Design review of a nanobody against a Sel1 repeat protein

The target is a Sel1 repeat family protein from Pseudomonadota, and the sequence used here may be a single domain of it.

Target sequence: MLAFALLAATTAIASADSVSRGSAAFHRGFYARAARELSPPAERGNAKALGLLGFMYEHGFGVPQAYDAAADLYCRGAEQGDPFAQAMLGLMYDKGHGVPEDFVLAYKWLNLAAARAGGREREAYLRFRDAVASKLSRNEIAAGQQFALGWVPGRPVLEPRPTGK

The site is made of helices and adjoining loops, with a mix of charged, polar and nonpolar side chains. The binder is a nanobody (VHH) of 118 residues.

Starting design: EVQLVESGGGLVQAGGSLRLSCAASGFTFSWYREGWYRQAPGKQRVVVASINSHGITDYPDSVKGRFTISRDNAKNTVYLQMNSLKPEDTAVYYCAKRKRGSISFAHWGQGTQVTVSS

Predicted structure:
């Protein structure tokens, strides 16, 4: 009884520690370690792990560089509302990296990212959004705003999909 | 080399209609934004219609409700339907297209004359 409960708690703690350890290693520039720690939680659909691992694939940090892999990881994190993944996906659309270039979708995702971010991150995402807006017409900006307003967060892979109700 | 060829211009009486076409010769591209511009004698070239890859259109107030841009991707052709034409619509009309995934300059046609008599 106690040994079983300790194993279950240890498994839950190790899973949370893996995201925390991977995030800490990432921010210290220990990219090989970050990739090892972030890969399992990203496979389970953890939005923060998806965003950080996507960034590592975009730049080839601790893994071989791959735009398609980066865009997929960012998209999965972005659909869960992770503001970093949303901003990076927006920039992927702005550059046409791993996805076809699309400035309206870039605006949508940067607008969503800025809405959920704070502090310096919010200021950066607003600057990115406004730079993309300079490439858009008034109607295209309005469409990007409508796409953002109509967006509904997805669920992690390990949970049931949200109902359409 | 990509070449854009405008057609459908001509002389028309005020209140009349014209349909301009712009076909891309040579290779097929995925165009991100396509538009129609006009230039009257002694004036700057200005946009009169645009359409993007999402089908989002834009018009200046001077032509809104009278001009309609549309696209036929199968024919790689963009159209400008001009209704209720006025003498002030007299100009050389140009199409311009920008391909997806490029920072290159827009591709321009040679222009087609539209003359609207009173």
């Amino acid at each position: 009884m106690l040994a079983f409960a300790l194993l279950a708690a240890t498994t839950a703690i190790a899973s949370a520690d893996s995201v925390s350890r991977g995030s800490a290693a990432f921010h210290r520039g220990f990219y090989a370690r970050a990739a090892r720690e972030l890969s399992p939680p990203a496979e389970r659909g953890n939005a923060k792990a998806l965003g950080l691992l996507g960034f590592m694939y975009e730049h080839g940090f601790g893994v071989p560089q791959a735009y398609d892999a980066a865009a997929d990881l960012y998209c999965r994190g972005a659909e869960q509302g992770d503001p970093f993944a949303q901003a990076m996906l927006g920039l992927m659309y702005d550059k046409g990296h791993g996805v076809p270039e699309d400035f309206v979708l870039a605006y949508k995702w940067l607008n969503l990212a800025a809405a959920r971010a704070g502090g310096r991150e919010r200021e950066a995402y607003l600057r990115f959004r406004d730079a993309v807006a300079s490439k858009l017409s008034r109607n295209e900006i309005a469409a990007g705003q409508q796409f953002a307003l109509g967006w509904v967060p997805g669920r992690p892979v390990l949970e049931p999909r949200p109902t359409g109700k | 080399e990509v070449q854009l060829v405008e057609s459908g211009g001509g002389l028309v009486q005020a209140g009349g209609s014209l349909r301009l076409s712009c076909a891309a010769s040579g290779f097929t591209f995925s165009w991100y934004r396509e538009g129609w511009y006009r230039q009257a004698p002694g004036k700057q070239r200005v946009v009169v219609a645009s359409i993007n890859s999402h089908g989002i259109t834009d018009y200046p107030d001077s032509v809104k409700g009278r001009f309609t841009i549309s696209r036929d991707n199968a024919k790689n052709t963009v159209y400008l339907q001009m209704n209720s034409l006025k003498p002030e619509d007299t100009a050389v009309y140009y199409c311009a297209k920008r391909k997806r995934g490029s920072i290159s300059f827009a591709h321009w046609g040679q222009g087609t004359q539209v003359t609207v008599s009173s």

All structures in this review are computed models of the target with the binder, and all binding outcomes are predictions drawn from them, not measurements. Numbering is sequential along each chain and follows no antibody scheme.

The starting design meets two stretches of the target, Pro100 to Leu105 and Lys135 to Ala143. Each trial is built on the best design so far, called the current lead, and is compared with it.

Trial 1. Put simply, I56K is predicted to make the binder stick to the target far less tightly. In the starting design, Ile56 of CDR2 rests against target Asn139, Glu140 and Ala143. With lysine there, the binder has no reliable modeled placement. A positive charge might seem a good match for target Glu140, but the likely need is for a compact nonpolar side chain, since a charged group is costly to strip of water. The starting design remains the current lead.

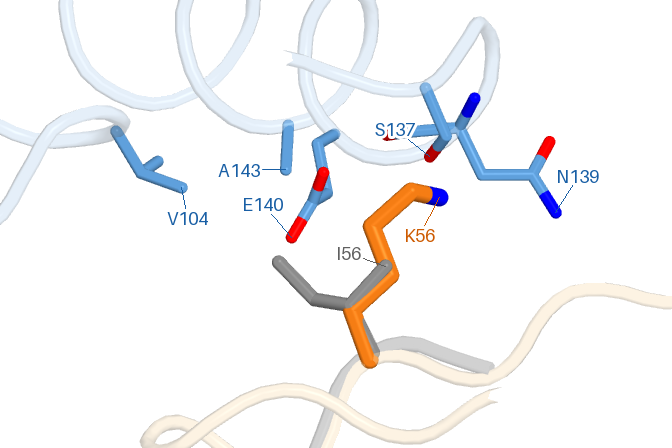
I56K laid onto the earlier design's pose, with the old side chain in gray, the new one in orange, and target residues including Asn139, Glu140 and Ala143 in blue. In every panel, a dashed line is a polar contact in that particular model; the discussion ignores those that don't recur across predictions.

Trial 2. If H54I and R100E are engineered into the binder, the target is expected to find it a far looser partner. His54 of CDR2 hydrogen-bonds to target Asp102 and lies against that residue, Val104 and Leu105. Arg100 of CDR3 contacts target Pro100 and bonds to the backbone of target Glu101. The variant yields no dependable complex. Isoleucine cannot make the histidine's hydrogen bond, and glutamate brings negative charge toward an acidic loop, so either could be responsible. Neither is kept.

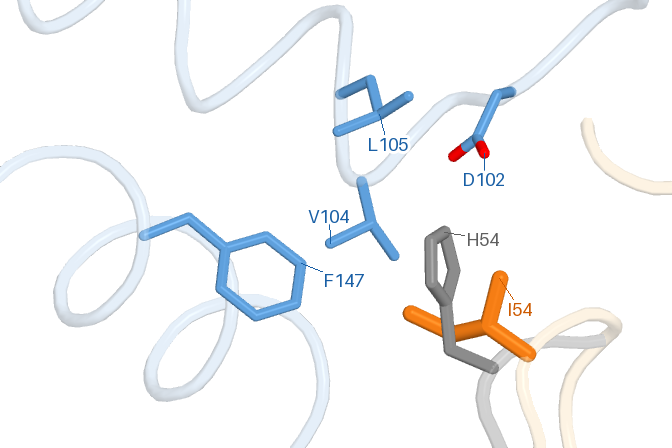
H54I laid onto the earlier design's pose, beside target Asp102, Val104, Leu105 and Phe147.

Trial 3. The E34M and S53N mutations together boost predicted affinity for the target. Position 34 of CDR1 has no consistent target contact as either residue, whereas Asn53 of CDR2 makes a hydrogen bond to target Asp102 that the shorter serine lacks. The binder also shifts on the site: its Trp31 now meets target Pro100, its His54 reaches target Phe147, and its Arg98 forms a salt bridge with target Glu101. In exchange, binder Tyr32 gives up its packing and hydrogen bond with target Phe103, and binder Arg100 loses its bond to the target Glu101 backbone. The asparagine's extra reach is a plausible cause, but the two mutations are not tested apart. Both enter the current lead.

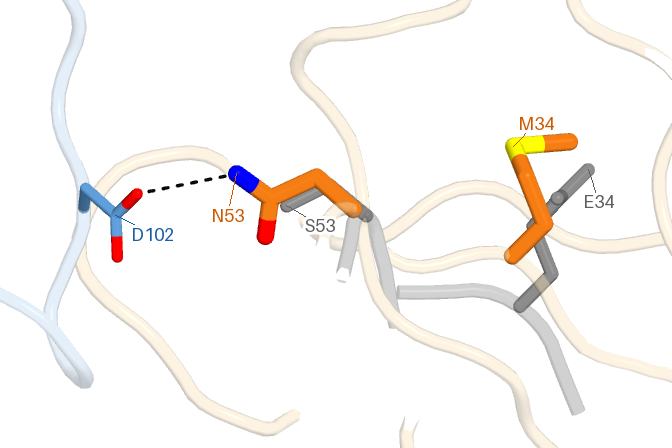
S53N and E34M, shown with target Asp102.

Trial 4. For W31M with D58S, the predicted change in binding is a large decrease. Trp31 of CDR1 lies against target Pro100. Asp58 of CDR2 hydrogen-bonds to target Ser137 and Asn139, although it sits near the like charge of target Glu140. The variant cannot be placed with confidence. Serine would remove that repulsion, but it may be too short to keep the bonds, and methionine lacks a flat ring to set against proline. Both mutations are dropped.

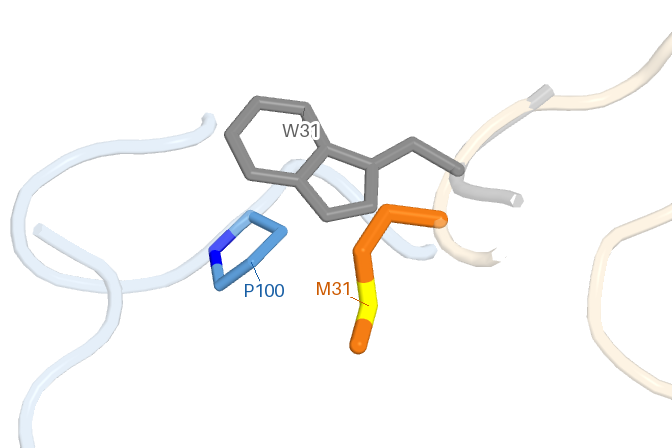
W31M, shown with target Pro100.

Trial 5. In the model, I103P makes the binder stick to the target more tightly. Ile103 of CDR3 touches target Lys135 and Leu136, while proline keeps only the Lys135 contact. Nothing is gained elsewhere, so the contacts do not explain the result. A less bulky residue may simply suit this part of the loop. Pro103 joins the current lead.

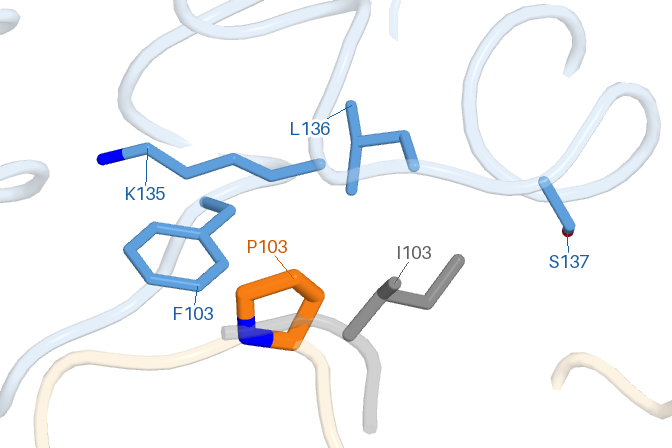
I103P, shown with target Phe103, Lys135, Leu136 and Ser137.

Trial 6. With N53Y and R98K built in, the binder is predicted to be a much looser partner. The mutations alter two links to the target's acidic loop: the hydrogen bond from binder Asn53 to target Asp102, and the salt bridge from binder Arg98 to target Glu101. No convincing bound arrangement emerges. Tyrosine may be too large for the asparagine's place, and lysine keeps the charge but lacks arginine's reach and broad hydrogen-bonding group. The current lead is unchanged.

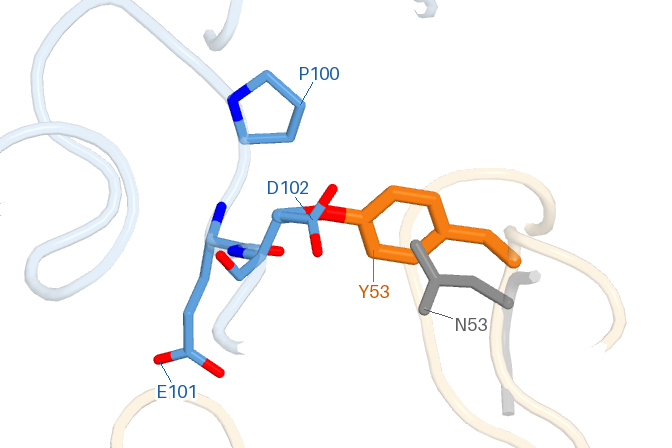
N53Y, shown with target Pro100, Glu101 and Asp102.

Trial 7. The H54Y and S102T mutations severely compromise predicted affinity. Binder Tyr54 still bonds to target Asp102 and contacts target Val104 and Phe147, but it loses target Leu105. Nearby, binder Asn53 loses its bond to target Asp102, and binder Ile56 comes away from target Ala143. Position 102 of CDR3 only grazes target Phe103, whether serine or threonine. This suggests that the larger ring unseats its CDR2 neighbors, though an effect of the threonine cannot be excluded. Neither mutation is carried forward.

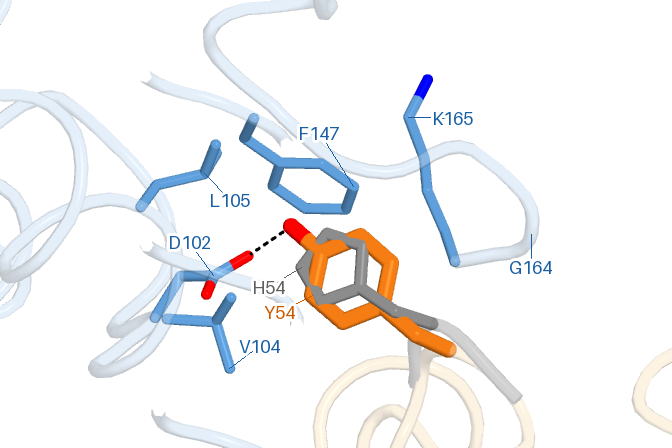
H54Y, with target residues including Asp102, Val104, Leu105 and Phe147.

Trial 8. For H54T with G101R, the computed result is a steep fall in binding. Gly101 of CDR3 hydrogen-bonds through its backbone to target Glu101, and binder His54 spans target Asp102 and the nonpolar patch beside it. The modeled variant is too uncertain to assign new contacts. Threonine probably cannot cover the same span, and a long arginine in place of glycine may crowd or reshape CDR3. The current lead stands.

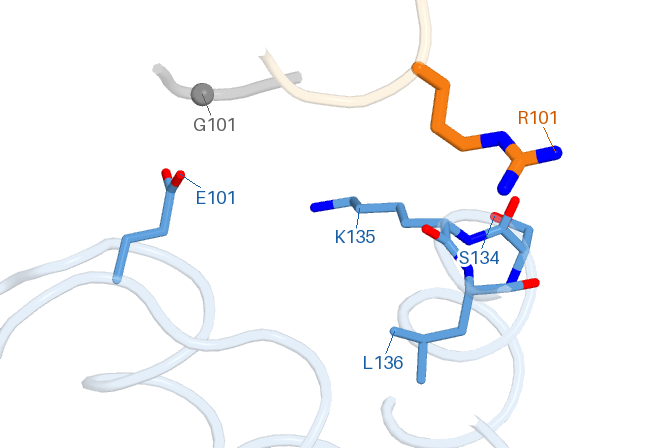
G101R laid onto the earlier design's pose, beside target Glu101, Ser134, Lys135 and Leu136.

Trial 9. Put simply, R98I is expected to make the binder hold the target less tightly. The salt bridge to target Glu101 disappears, and isoleucine finds no lasting contact in its place. Further along CDR3, Gly101 loses its backbone bond to target Glu101, and binder Pro103 leaves target Lys135. The arginine therefore appears both to pair with the acid and to help position the loop. It stays in the current lead.

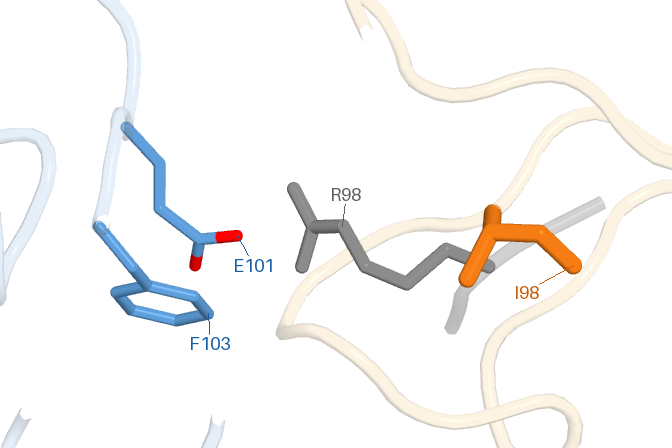
R98I, shown with target Glu101 and Phe103.

Trial 10. If H54A is introduced, the target is predicted to find the binder a far looser partner. The variant has no well-defined position on the site. Alanine removes the ring that bonds to target Asp102 and covers target Val104, Leu105 and Phe147. Because nothing else changes, this trial ties the loss directly to the binder's histidine, which is retained.

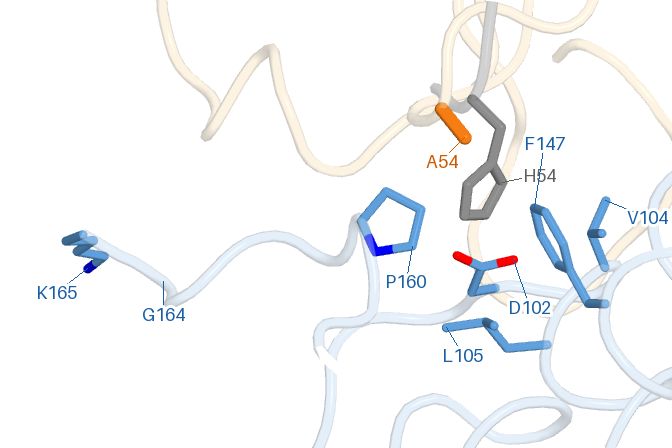
H54A, with target residues including Asp102, Val104, Leu105 and Phe147.

Trial 11. The I56V and R98G mutations compromise modeled affinity. Binder Val56, one carbon smaller than isoleucine, still meets target Asn139 and Glu140 but no longer reaches Ala143. Binder Gly98 has no side chain to pair with target Glu101, and binder Asp58 stops packing against target Asn139. Given trial 9, losing the arginine could account for the decline, so the cost of valine alone is unclear. Neither is adopted.

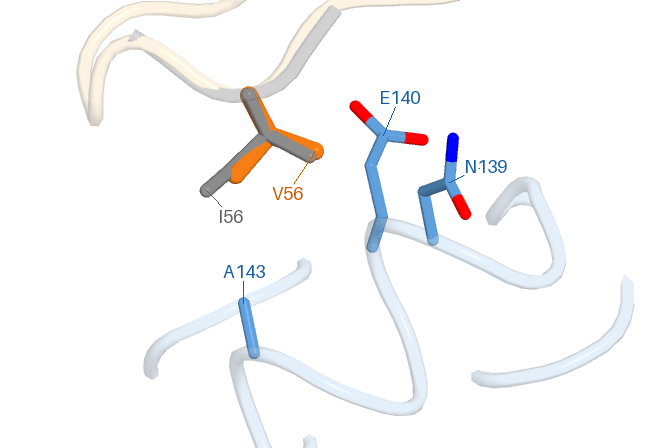
I56V, shown with target Asn139, Glu140 and Ala143.

Trial 12. For H54K with D58N, the predicted change in binding is a large decrease. The complex is not modeled reliably enough to read its contacts. On charge alone both mutations look reasonable, since lysine could pair with target Asp102 and asparagine would ease the repulsion from target Glu140. However, lysine lacks the histidine's flat packing surface, and an amide may not reproduce the aspartate's bonds to target Ser137 and Asn139. The current lead keeps both original residues.

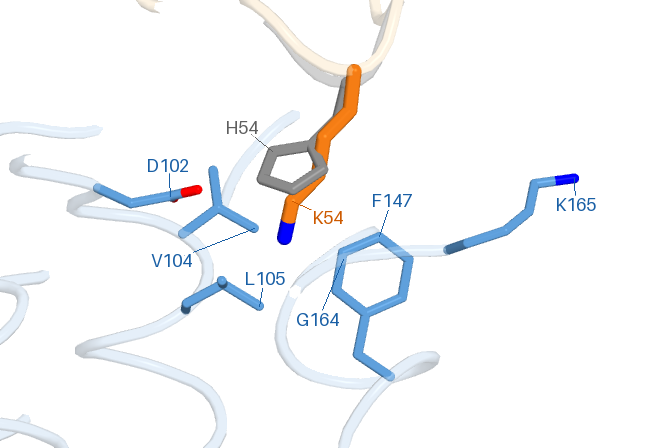
H54K laid onto the earlier design's pose, with target residues including Asp102, Val104, Leu105 and Phe147.

Trial 13. Together, R33H and D58S are predicted to make the binder stick far less tightly. Arg33 of CDR1 forms a salt bridge with target Glu140, which the shorter, mostly neutral histidine is unlikely to maintain. Serine at binder position 58 again puts the bonds to target Ser137 and Asn139 at risk. No trustworthy placement is found, and the loss cannot be divided between the two. Both are set aside.

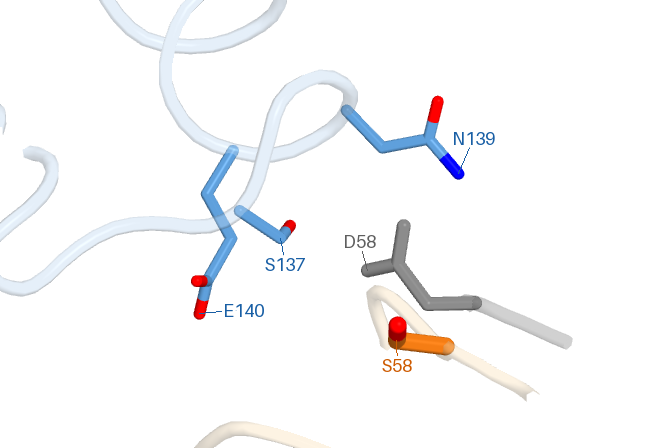
D58S, shown with target Ser137, Asn139 and Glu140.

Trial 14. If T57P and D58I are engineered into CDR2, the binder is expected to be a much looser partner. Binder Thr57 hydrogen-bonds to target Asn139 through its backbone, which proline could disturb because it restricts the chain and has no amide hydrogen. Isoleucine cannot replace the side-chain hydrogen bonds of binder Asp58. These are inferences, as the variant settles into no clear binding mode. The current lead is unchanged.

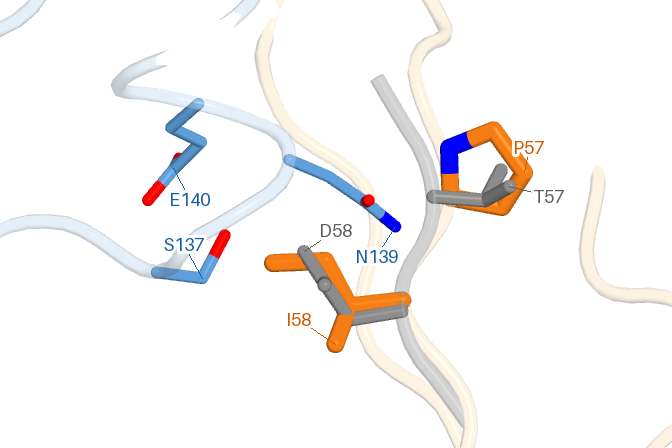
D58I and T57P laid onto the earlier design's pose, beside target Ser137, Asn139 and Glu140.

Trial 15. The W31Y and P103G mutations boost predicted affinity. Binder Tyr31 keeps an aromatic ring against target Pro100. Binder Gly103 only brushes target Phe103 and Lys135, where proline rests on Lys135, while binder Arg98 gains packing against target Phe103. A smaller, more flexible residue may let CDR3 settle more favorably, but the tyrosine could contribute as well. Both mutations are kept.

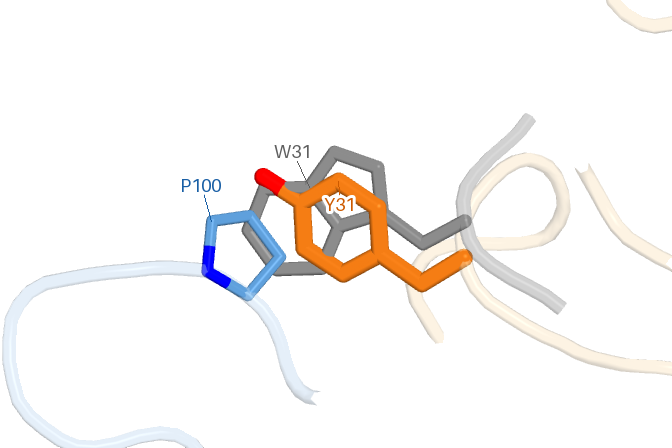
W31Y, shown with target Pro100.

The design from trial 15 is the best overall, and its predicted binding is far better than that of the start. Its interface is modeled with confidence. It carries W31Y, E34M, S53N and I103G, the last reached by way of proline.

Final design: EVQLVESGGGLVQAGGSLRLSCAASGFTFSYYRMGWYRQAPGKQRVVVASINNHGITDYPDSVKGRFTISRDNAKNTVYLQMNSLKPEDTAVYYCAKRKRGSGSFAHWGQGTQVTVSS

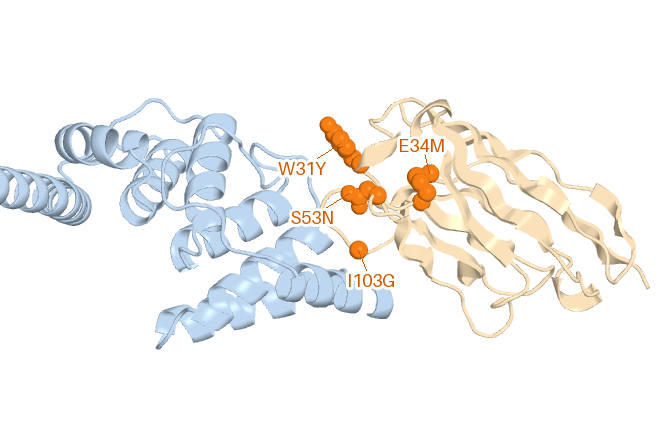
The whole final complex, with the target in pale blue, the binder in pale orange, and side chains that differ from the start as orange spheres.

The predictions favor an interface centered on CDR2. Histidine at binder position 54 has the strongest support, apparently because one compact ring both bonds to target Asp102 and fits against target Val104, Leu105 and Phe147. Binder Asn52 and Asn53 add hydrogen bonds to target Glu140 and Asp102, respectively. Around target Asn139, the favored binder residues are a nonpolar Ile56 long enough to reach target Ala143, a position 57 whose backbone can hydrogen-bond, and Asp58, although that aspartate is only ever replaced alongside another mutation.

In the other loops, the predictions favor binder Arg33 and Arg98, paired with target Glu140 and Glu101, and an aromatic residue at binder position 31 against target Pro100. The best CDR3 keeps Gly101 for its backbone bond and has a small residue at position 103. The clearest things to avoid in the binder are replacing His54, putting lysine at position 56 and removing Arg98. A complementary charge appears to be a poor trade for a side chain that already fits this site.